Biochemist: A helical serine, touched by three nanobody framework residues at once, marks this site on an exonuclease domain-containing protein from Eubrachyura crabs.

The target is: MSSDCSKDPEEGESMKEGMDSEEEEDAEDLGEEEEEDDEMDSDEEAEDPSLKEKIAWVDVETSGLDVDQDTIMEVAVVVTNSLLNVIAESPNLVLKVEDRLITNMKQPYQDQHTKTGLIERCKKSSLSLKAAEDQLLKFLGDHTEKDKTPLAGNSVNADKKKFLVKYLPRVMEHLQDRVVDVKSVKELCKSWYPDEFNSAPIPNESNTQVIERVRESIEELKYYKATLCNAVNVQL

The starting nanobody is: QVQLQESGGGLVQAGGSLRLSCAASGSITSIDKMGWYRQAPGKQREFVAISTRVEIVSAGSVKGRFTISRDNAKNTVYLQMNSLEPEDTAVYYCNVWTLTAKYWGQGTQVTVSA

Predicted complex (target, then binder):
């Protein structure tokens, strides 16, 4: 695997009362911990407070790298719980893009978006940026509470976040200022668990829509969670 | 000093089924994860499925066709492989994590003929 450091300009975001003297005195205090075993069963997901915490997975496709000259062309959001199970998916939103932006798009982006068909989908779309953001806010409001949900994605803490802040400011205001970036976990896996890094599932190159990339990012993080972490109930 | 005994590999026609088993024995205090990886000739070993104490995760390429399960009393993990395709041809390796170490089986060959 070649190094990917040229793709992501990663910066450190991220980087008492003694009333109970008559109690059964002995190791019975340890026996009261048996409830933790019951909570490790997955069938209690809906009642576990940690499963109320949501994560908003966001990805975009843009017309280029310059947030001042370029725009979002495609966006999708998926909400998961803290165990990475999908709760809901937004539509895959393709935005109308002015012909002037398509004509002025730099060659690598124009070639890519022609190959995937995104340019043609944008030409056929009637969805404005404002209307797309209204849909995403309704979606997020239906599934998350304001200021309770971090942003997640793959390489999301770089150029993509700048576009989200500029073009989807109400979405970003709804989310917490916390980021779960799969790229960071991947880099640590490469360093600490090279066998597991090399065995990770490969993205499907035929997946050209943003929502498909979001799903793959979620599955990638699920892989790292299952293979790299001990199976513990973190809500103890 | 954990020993892994794999079984259940073999030759099968496309569309067929196999069930792999891997039993762990020896000086173990607690098994955390049990899983399956596979390696086709000339390729990297790739993840297939894993069972932790709380969840099961499978690679997208095998979801719906392969089912992992485990019997904690016997320290044994299984891989039920249905709707096999020639692309599933590989050596399948059992992988077991205790709290202190990772162990690999010797592998069992699965060959799926067209």
């Amino acid at each position: 695997m070649s190094s990917d450091c040229s793709k992501d300009p990663e910066e450190g975001e991220s980087m008492k009362e003694g009333m109970d003297s008559e109690e059964e005195e002995d190791a019975e205090d340890l026996g009261e911990e048996e409830e933790e075993d019951d909570e490790m069963d997955s069938d209690e997901e809906a009642e576990d407070p940690s499963l109320k915490e949501k994560i908003a997975w966001v990805d975009v496709e843009t017309s280029g790298l310059d947030v001042d000259q370029d725009t979002i062309m495609e966006v999708a959001v998926v909400v998961t719980n803290s165990l990475l199970n999908v709760i809901a998916e937004s539509p895959n939103l393709v935005l109308k893009v002015e012909d002037r932006l398509i004509t002025n798009m730099k060659q690598p982006y124009q070639d890519q978006h022609t190959k995937t068909g995104l340019i043609e989908r944008c030409k056929k779309s009637s969805l404005s940026l404002k209307a797309a953001e209204d849909q995403l806010l309704k979606f997020l409001g239906d599934h998350t509470e304001k200021d309770k949900t971090p942003l997640a994605g793959n390489s999301v803490n770089a150029d993509k976040k700048k576009f989200l802040v500029k073009y989807l400011p109400r979405v970003m205001e709804h989310l917490q200022d916390r980021v779960v970036d799969v790229k960071s976990v991947k880099e640590l896996c490469k360093s600490w668990y090279p066998d597991e890094f090399n065995s990770a599932p490969i993205p499907n190159e035929s997946n050209t829509q943003v929502i498909e990339r979001v799903r793959e990012s979620i599955e990638e993080l699920k892989y790292y969670k299952a293979t790299l972490c001990n199976a513990v109930n973190v809500q103890l | 000093q954990v020993q892994l005994q794999e079984s259940g590999g073999g030759l099968v026609q496309a569309g067929g089924s196999l069930r792999l088993s891997c039993a762990a024995s020896g000086s173990i205090t607690s098994i955390d994860k049990m899983g399956w990886y596979r390696q086709a000739p000339g390729k990297q070993r790739e993840f297939v499925a894993i069972s932790t104490r709380v969840e099961i995760v499978s690679a997208g390429s095998v979801k719906g066709r392969f089912t992992i399960s485990r019997d904690n009393a016997k320290n044994t993990v299984y891989l039920q492989m249905n709707s096999l395709e020639p692309e599933d041809t590989a050596v399948y390796y059992c992988n077991v994590w205790t709290l202190t170490a990772k162990y690999w089986g010797q592998g069992t060959q699965v060959t799926v003929s067209a």

What holds them together?

Structural biologist: Every structure and binding outcome here is computed rather than measured, and numbering is sequential, not an antibody scheme. That serine, target Ser199, meets binder Tyr37, Arg45 and Phe47. The binder's CDR2 loop covers target Ala226, while Lys102 in CDR3 pairs with target Asp195 and Glu196.

Biochemist: What happens with binder aspartate 32 to valine, threonine 52 to asparagine, valine 54 to lysine and glutamate 55 to phenylalanine?

Structural biologist: That candidate is predicted to weaken binding greatly, and has no reliable placement. Losing Glu55's salt bridge to target Lys225 while adding a lysine nearby may be costly, but the four effects are inseparable.

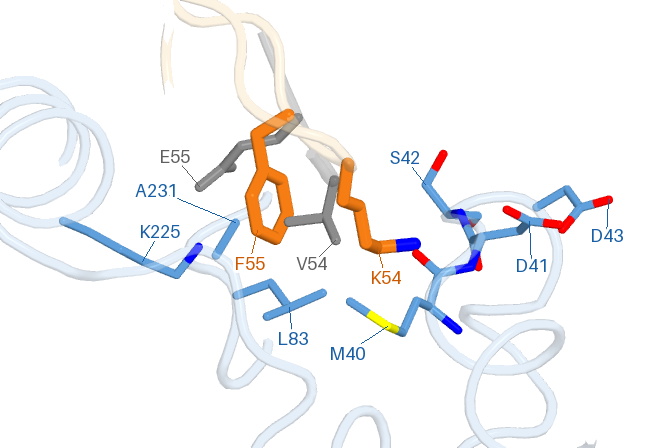
Valine 54 to lysine and glutamate 55 to phenylalanine are overlaid on the earlier pose, old side chains gray, new orange, and target residues, including Lys225 and Ala231, blue. Throughout, dashed lines are the polar contacts of just the one model drawn; only those that persist from model to model count as bonds in the text.

Biochemist: And isoleucine 50 to methionine, threonine 52 to arginine, arginine 53 to tyrosine and valine 54 to threonine?

Structural biologist: These are also predicted to weaken binding sharply. Ile50 and Thr52 rest against target Ala226, where a long arginine might not fit, though the new contacts are uncertain.

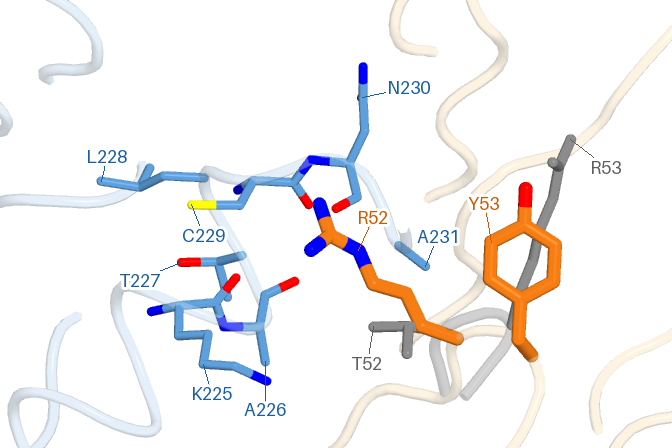
Threonine 52 to arginine and arginine 53 to tyrosine are overlaid near target Ala226 and Ala231.

Biochemist: What about aspartate 32 to lysine, isoleucine 50 to valine, arginine 53 to tyrosine and valine 57 to threonine?

Structural biologist: They are predicted to weaken binding severely, leaving no convincing complex. They reverse a CDR1 charge and probably thin the nonpolar cover over target Ala226.

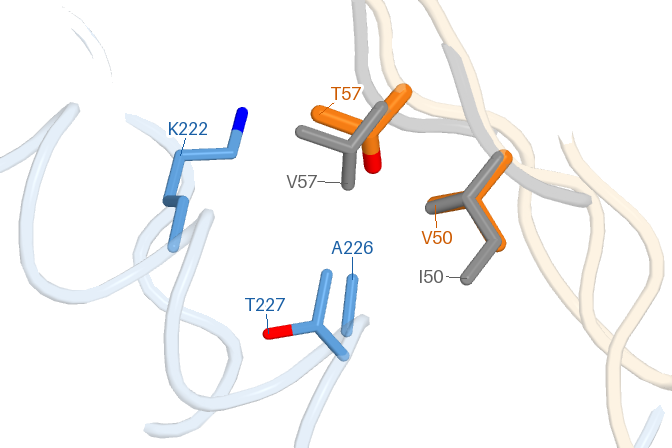
Valine 57 to threonine and isoleucine 50 to valine are overlaid near target Ala226 and Thr227.

Biochemist: Arginine 53 to tyrosine with glutamate 55 to asparagine?

Structural biologist: The pair is predicted to weaken binding greatly, with the geometry unresolved. Neutral asparagine cannot keep the salt bridge to target Lys225, but the tyrosine, replacing an arginine that grazes target Ala231, could also be responsible.

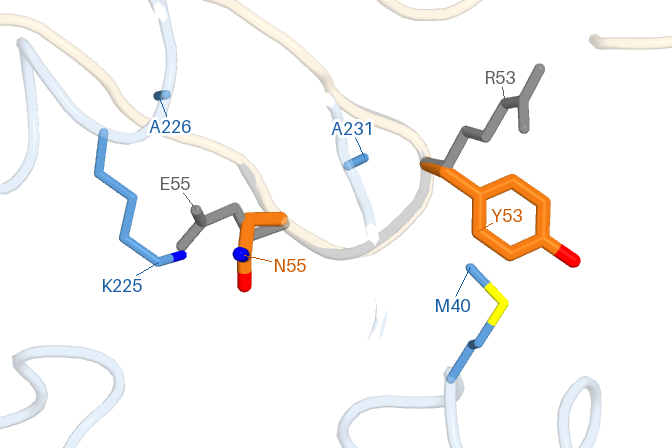
Arginine 53 to tyrosine and glutamate 55 to asparagine are overlaid near target Lys225 and Ala231.

Biochemist: Isoleucine 50 to glutamine with valine 57 to isoleucine?

Structural biologist: This is predicted to weaken binding, though less drastically, so the starting design remains the incumbent. Both original residues touch target Ala226. Added polarity or bulk may disturb that fit, but no dependable pose shows how.

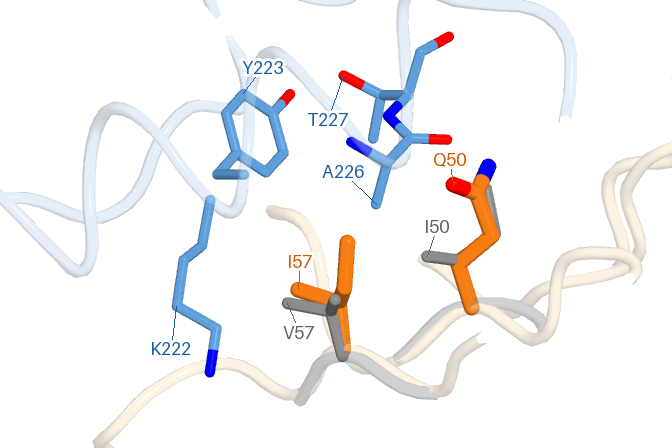
Valine 57 to isoleucine and isoleucine 50 to glutamine are overlaid near target Tyr223 and Ala226.

Biochemist: How about valine 54 to glutamate and tryptophan 97 to tyrosine?

Structural biologist: Together they are predicted to strengthen binding, and this candidate becomes the incumbent. Where Val54 brushes target Ala231, Glu54 hydrogen-bonds to the backbone of target Val232. In CDR3, tryptophan's packing against target Tyr193 gives way to a tyrosine that lies against and hydrogen-bonds to target Glu196. The nanobody shifts, its Lys33 gaining a bond to the target's Ala226 backbone and its Ile50 leaving target Thr227. Either mutation could supply the benefit.

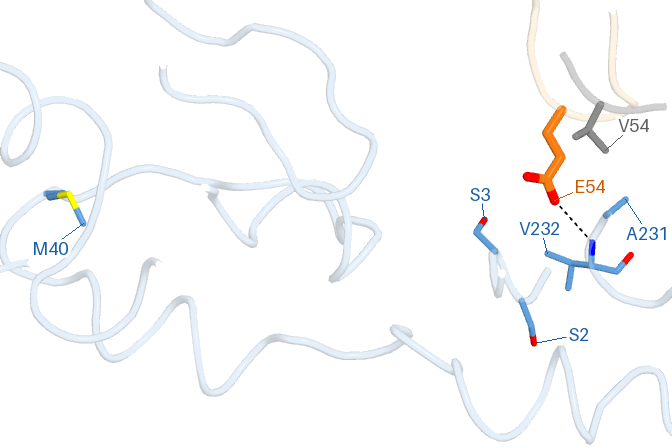
Valine 54 to glutamate is shown near target Ala231 and Val232.

Biochemist: What does aspartate 32 to serine do?

Structural biologist: Alone, it is predicted to weaken binding greatly. Asp32 only skims target Asn230 and Ala231, and the candidate cannot be placed reliably, so contacts don't explain the loss. Its charge may matter.

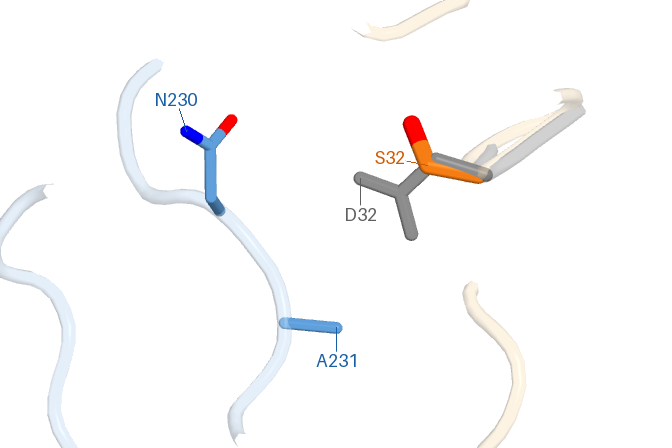
Aspartate 32 to serine is overlaid near target Asn230 and Ala231.

Biochemist: And lysine 33 to arginine, arginine 53 to aspartate, valine 57 to threonine and tyrosine 97 to histidine?

Structural biologist: The set is predicted to weaken binding sharply, with no trustworthy arrangement. Lys33 bonds to the target backbone at Ala226, Thr227 and Cys229. That cluster may suit a compact ammonium group better than arginine's flat tip, though the other mutations cloud the inference.

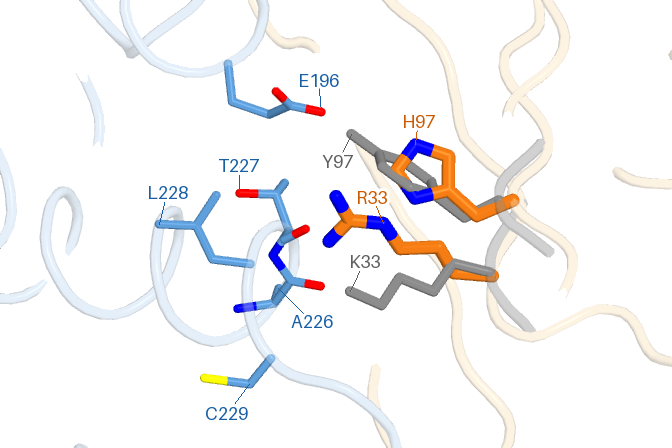
Lysine 33 to arginine and tyrosine 97 to histidine are overlaid near target Glu196, Thr227 and Cys229.

Biochemist: Tyrosine 97 to histidine by itself?

Structural biologist: That too is predicted to weaken binding greatly. The new contacts are unclear, but the shorter histidine may not reach target Glu196 as tyrosine's hydroxyl can.

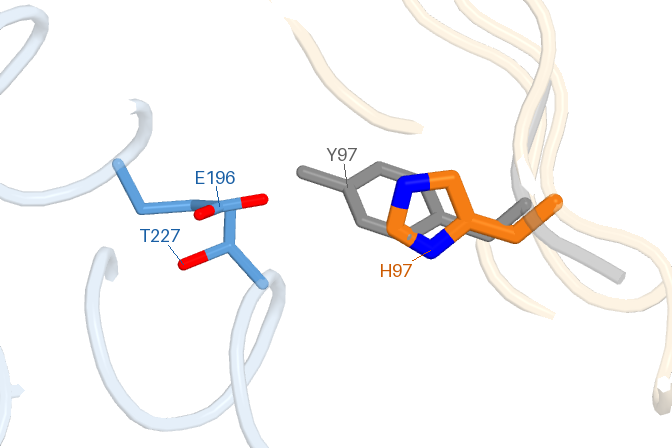
Tyrosine 97 to histidine is overlaid near target Glu196 and Thr227.

Biochemist: What about arginine 53 to alanine, glutamate 55 to glutamine, serine 58 to threonine and alanine 59 to leucine?

Structural biologist: These CDR2 mutations are predicted to strengthen binding, and all enter the incumbent. Leu59 reaches target Pro201, a nonpolar contact alanine lacks. Gln55 trades the salt bridge for hydrogen bonds to target Lys225 and the backbone of target Leu83. As the pose shifts, binder Glu54 takes over that salt bridge, perhaps making the charge at 55 dispensable, and binder Gly60's backbone bonds to target Glu219. Ala53 and Thr58 make only glancing contact. No single mutation can be credited.

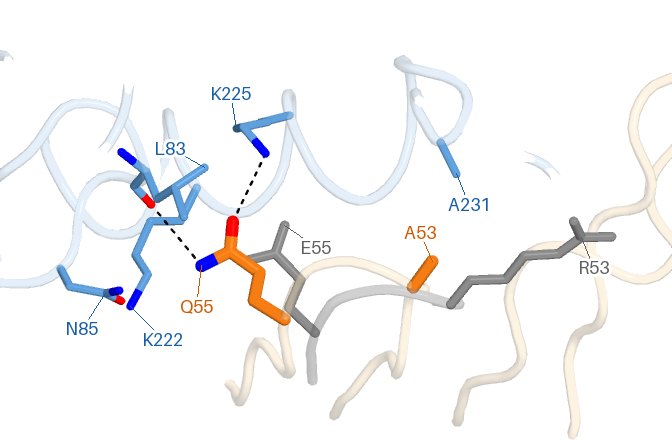
Glutamate 55 to glutamine and arginine 53 to alanine are shown with target Leu83, Lys225 and Ala231.

Biochemist: Aspartate 32 to glutamate with valine 57 to serine?

Structural biologist: This candidate is predicted to weaken binding severely. Val57 sits against target Lys222 and Ala226, which the small, polar serine hardly reaches, and Glu32 only grazes target Asn230. The binder moves, losing Gln55's bond to target Leu83, Gly60's to target Glu219, and Leu99's packing against target Val234. Lost support at 57 is a plausible cause, though the longer acid may contribute.

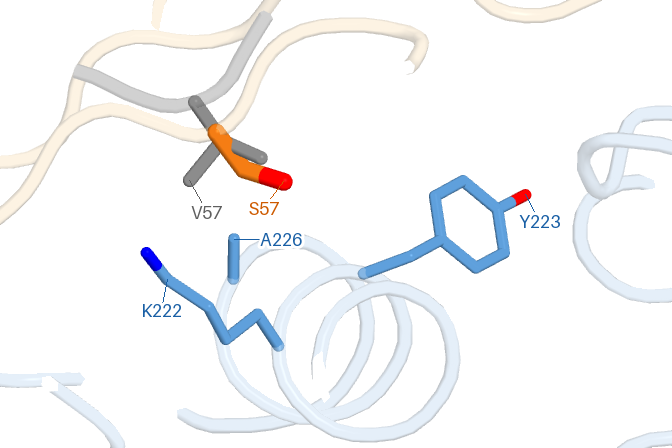
Valine 57 to serine is shown with target Lys222, Tyr223 and Ala226.

Biochemist: Threonine 52 to leucine with tyrosine 97 to glutamine?

Structural biologist: They are predicted to weaken binding greatly, and no clear pose emerges. Leucine may crowd target Ala226 where threonine fits, and glutamine may miss tyrosine's bond to target Glu196.

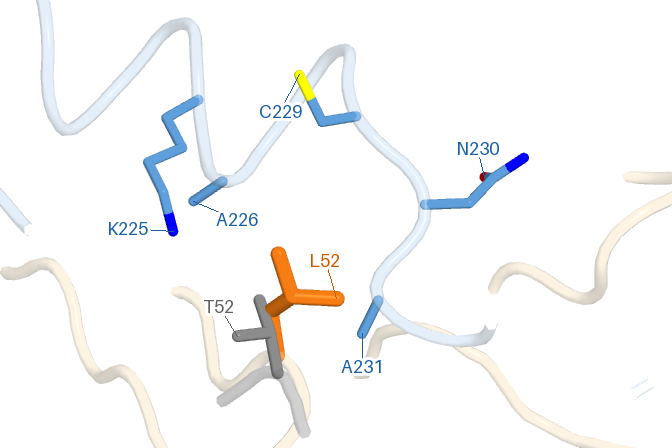
Threonine 52 to leucine is shown near target Lys225 and Ala226.

Biochemist: And isoleucine 56 to aspartate?

Structural biologist: It is predicted to strengthen binding and joins the incumbent. Neither residue at this CDR2 position touches the target consistently, so contacts leave the gain unexplained.

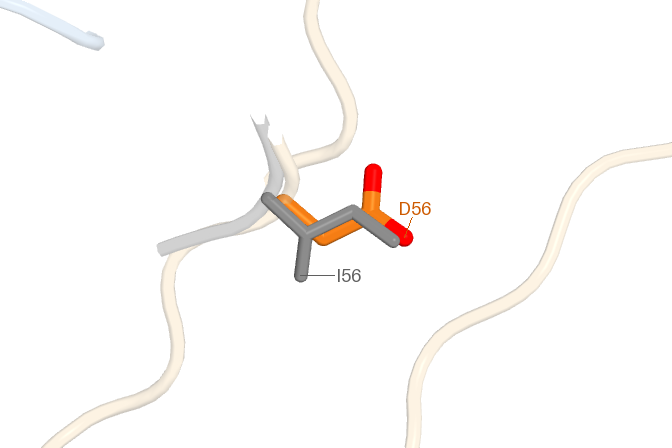
Isoleucine 56 to aspartate is shown with no target residue close enough to draw.

Biochemist: Alanine 101 to phenylalanine?

Structural biologist: That mutation is predicted to weaken binding sharply. Ala101 has no stable target contact and the candidate's placement is uncertain, so contacts offer no explanation. A bulky ring might distort CDR3 beside Lys102.

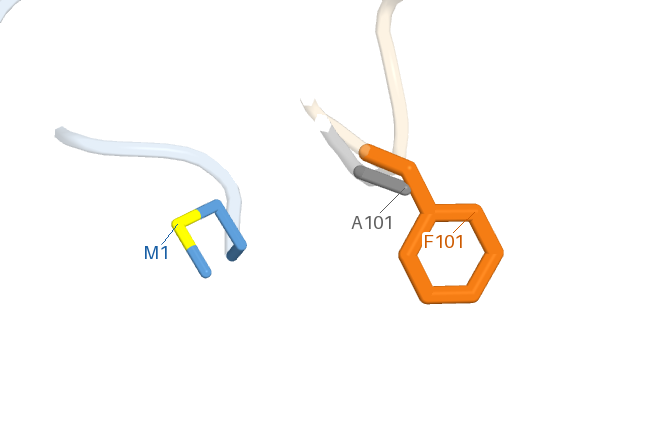
Alanine 101 to phenylalanine is overlaid near target Met1.

Biochemist: Which design comes out best?

Structural biologist: The incumbent carrying Ala53, Glu54, Gln55, Asp56, Thr58, Leu59 and Tyr97, a combination predicted to strengthen binding greatly over the start.

Its sequence is: QVQLQESGGGLVQAGGSLRLSCAASGSITSIDKMGWYRQAPGKQREFVAISTAEQDVTLGSVKGRFTISRDNAKNTVYLQMNSLEPEDTAVYYCNVYTLTAKYWGQGTQVTVSA

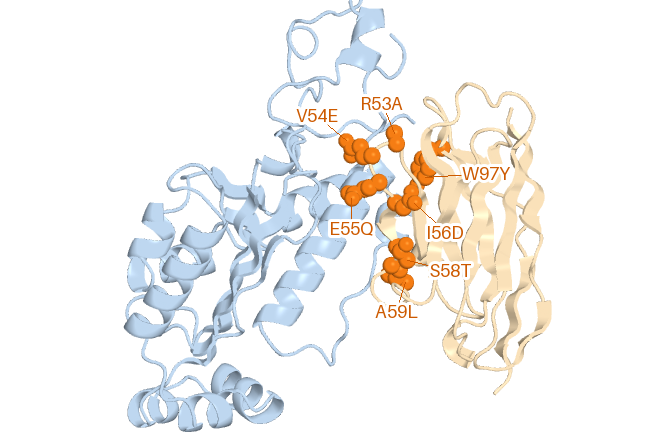
The whole final complex shows the target pale blue, the binder pale orange and side chains differing from the start as orange spheres.

Biochemist: So what does this target want from a binder?

Structural biologist: The predictions favor polar partners for its backbone: binder Lys33 for target Ala226, Thr227 and Cys229, and Asp32, which in the final model bonds to target Ala231. Binder Gln55 likewise bonds to the target's Leu83 backbone, and now also to target Asn85. They favor complementary partners for its charges, with binder Glu54 facing target Lys225, Lys102 facing target Asp195 and Glu196, and Tyr97 hydrogen-bonding to that same glutamate.

For packing, they favor modest side chains, Thr52 and Val57, over target Ala226, Leu59 against target Pro201, and the unchanged framework around target Ser199. They disfavor serine at binder position 32, histidine at 97 and phenylalanine at 101. Bulk at 52 and polarity at 57 also look worth avoiding, though those appear only alongside other mutations.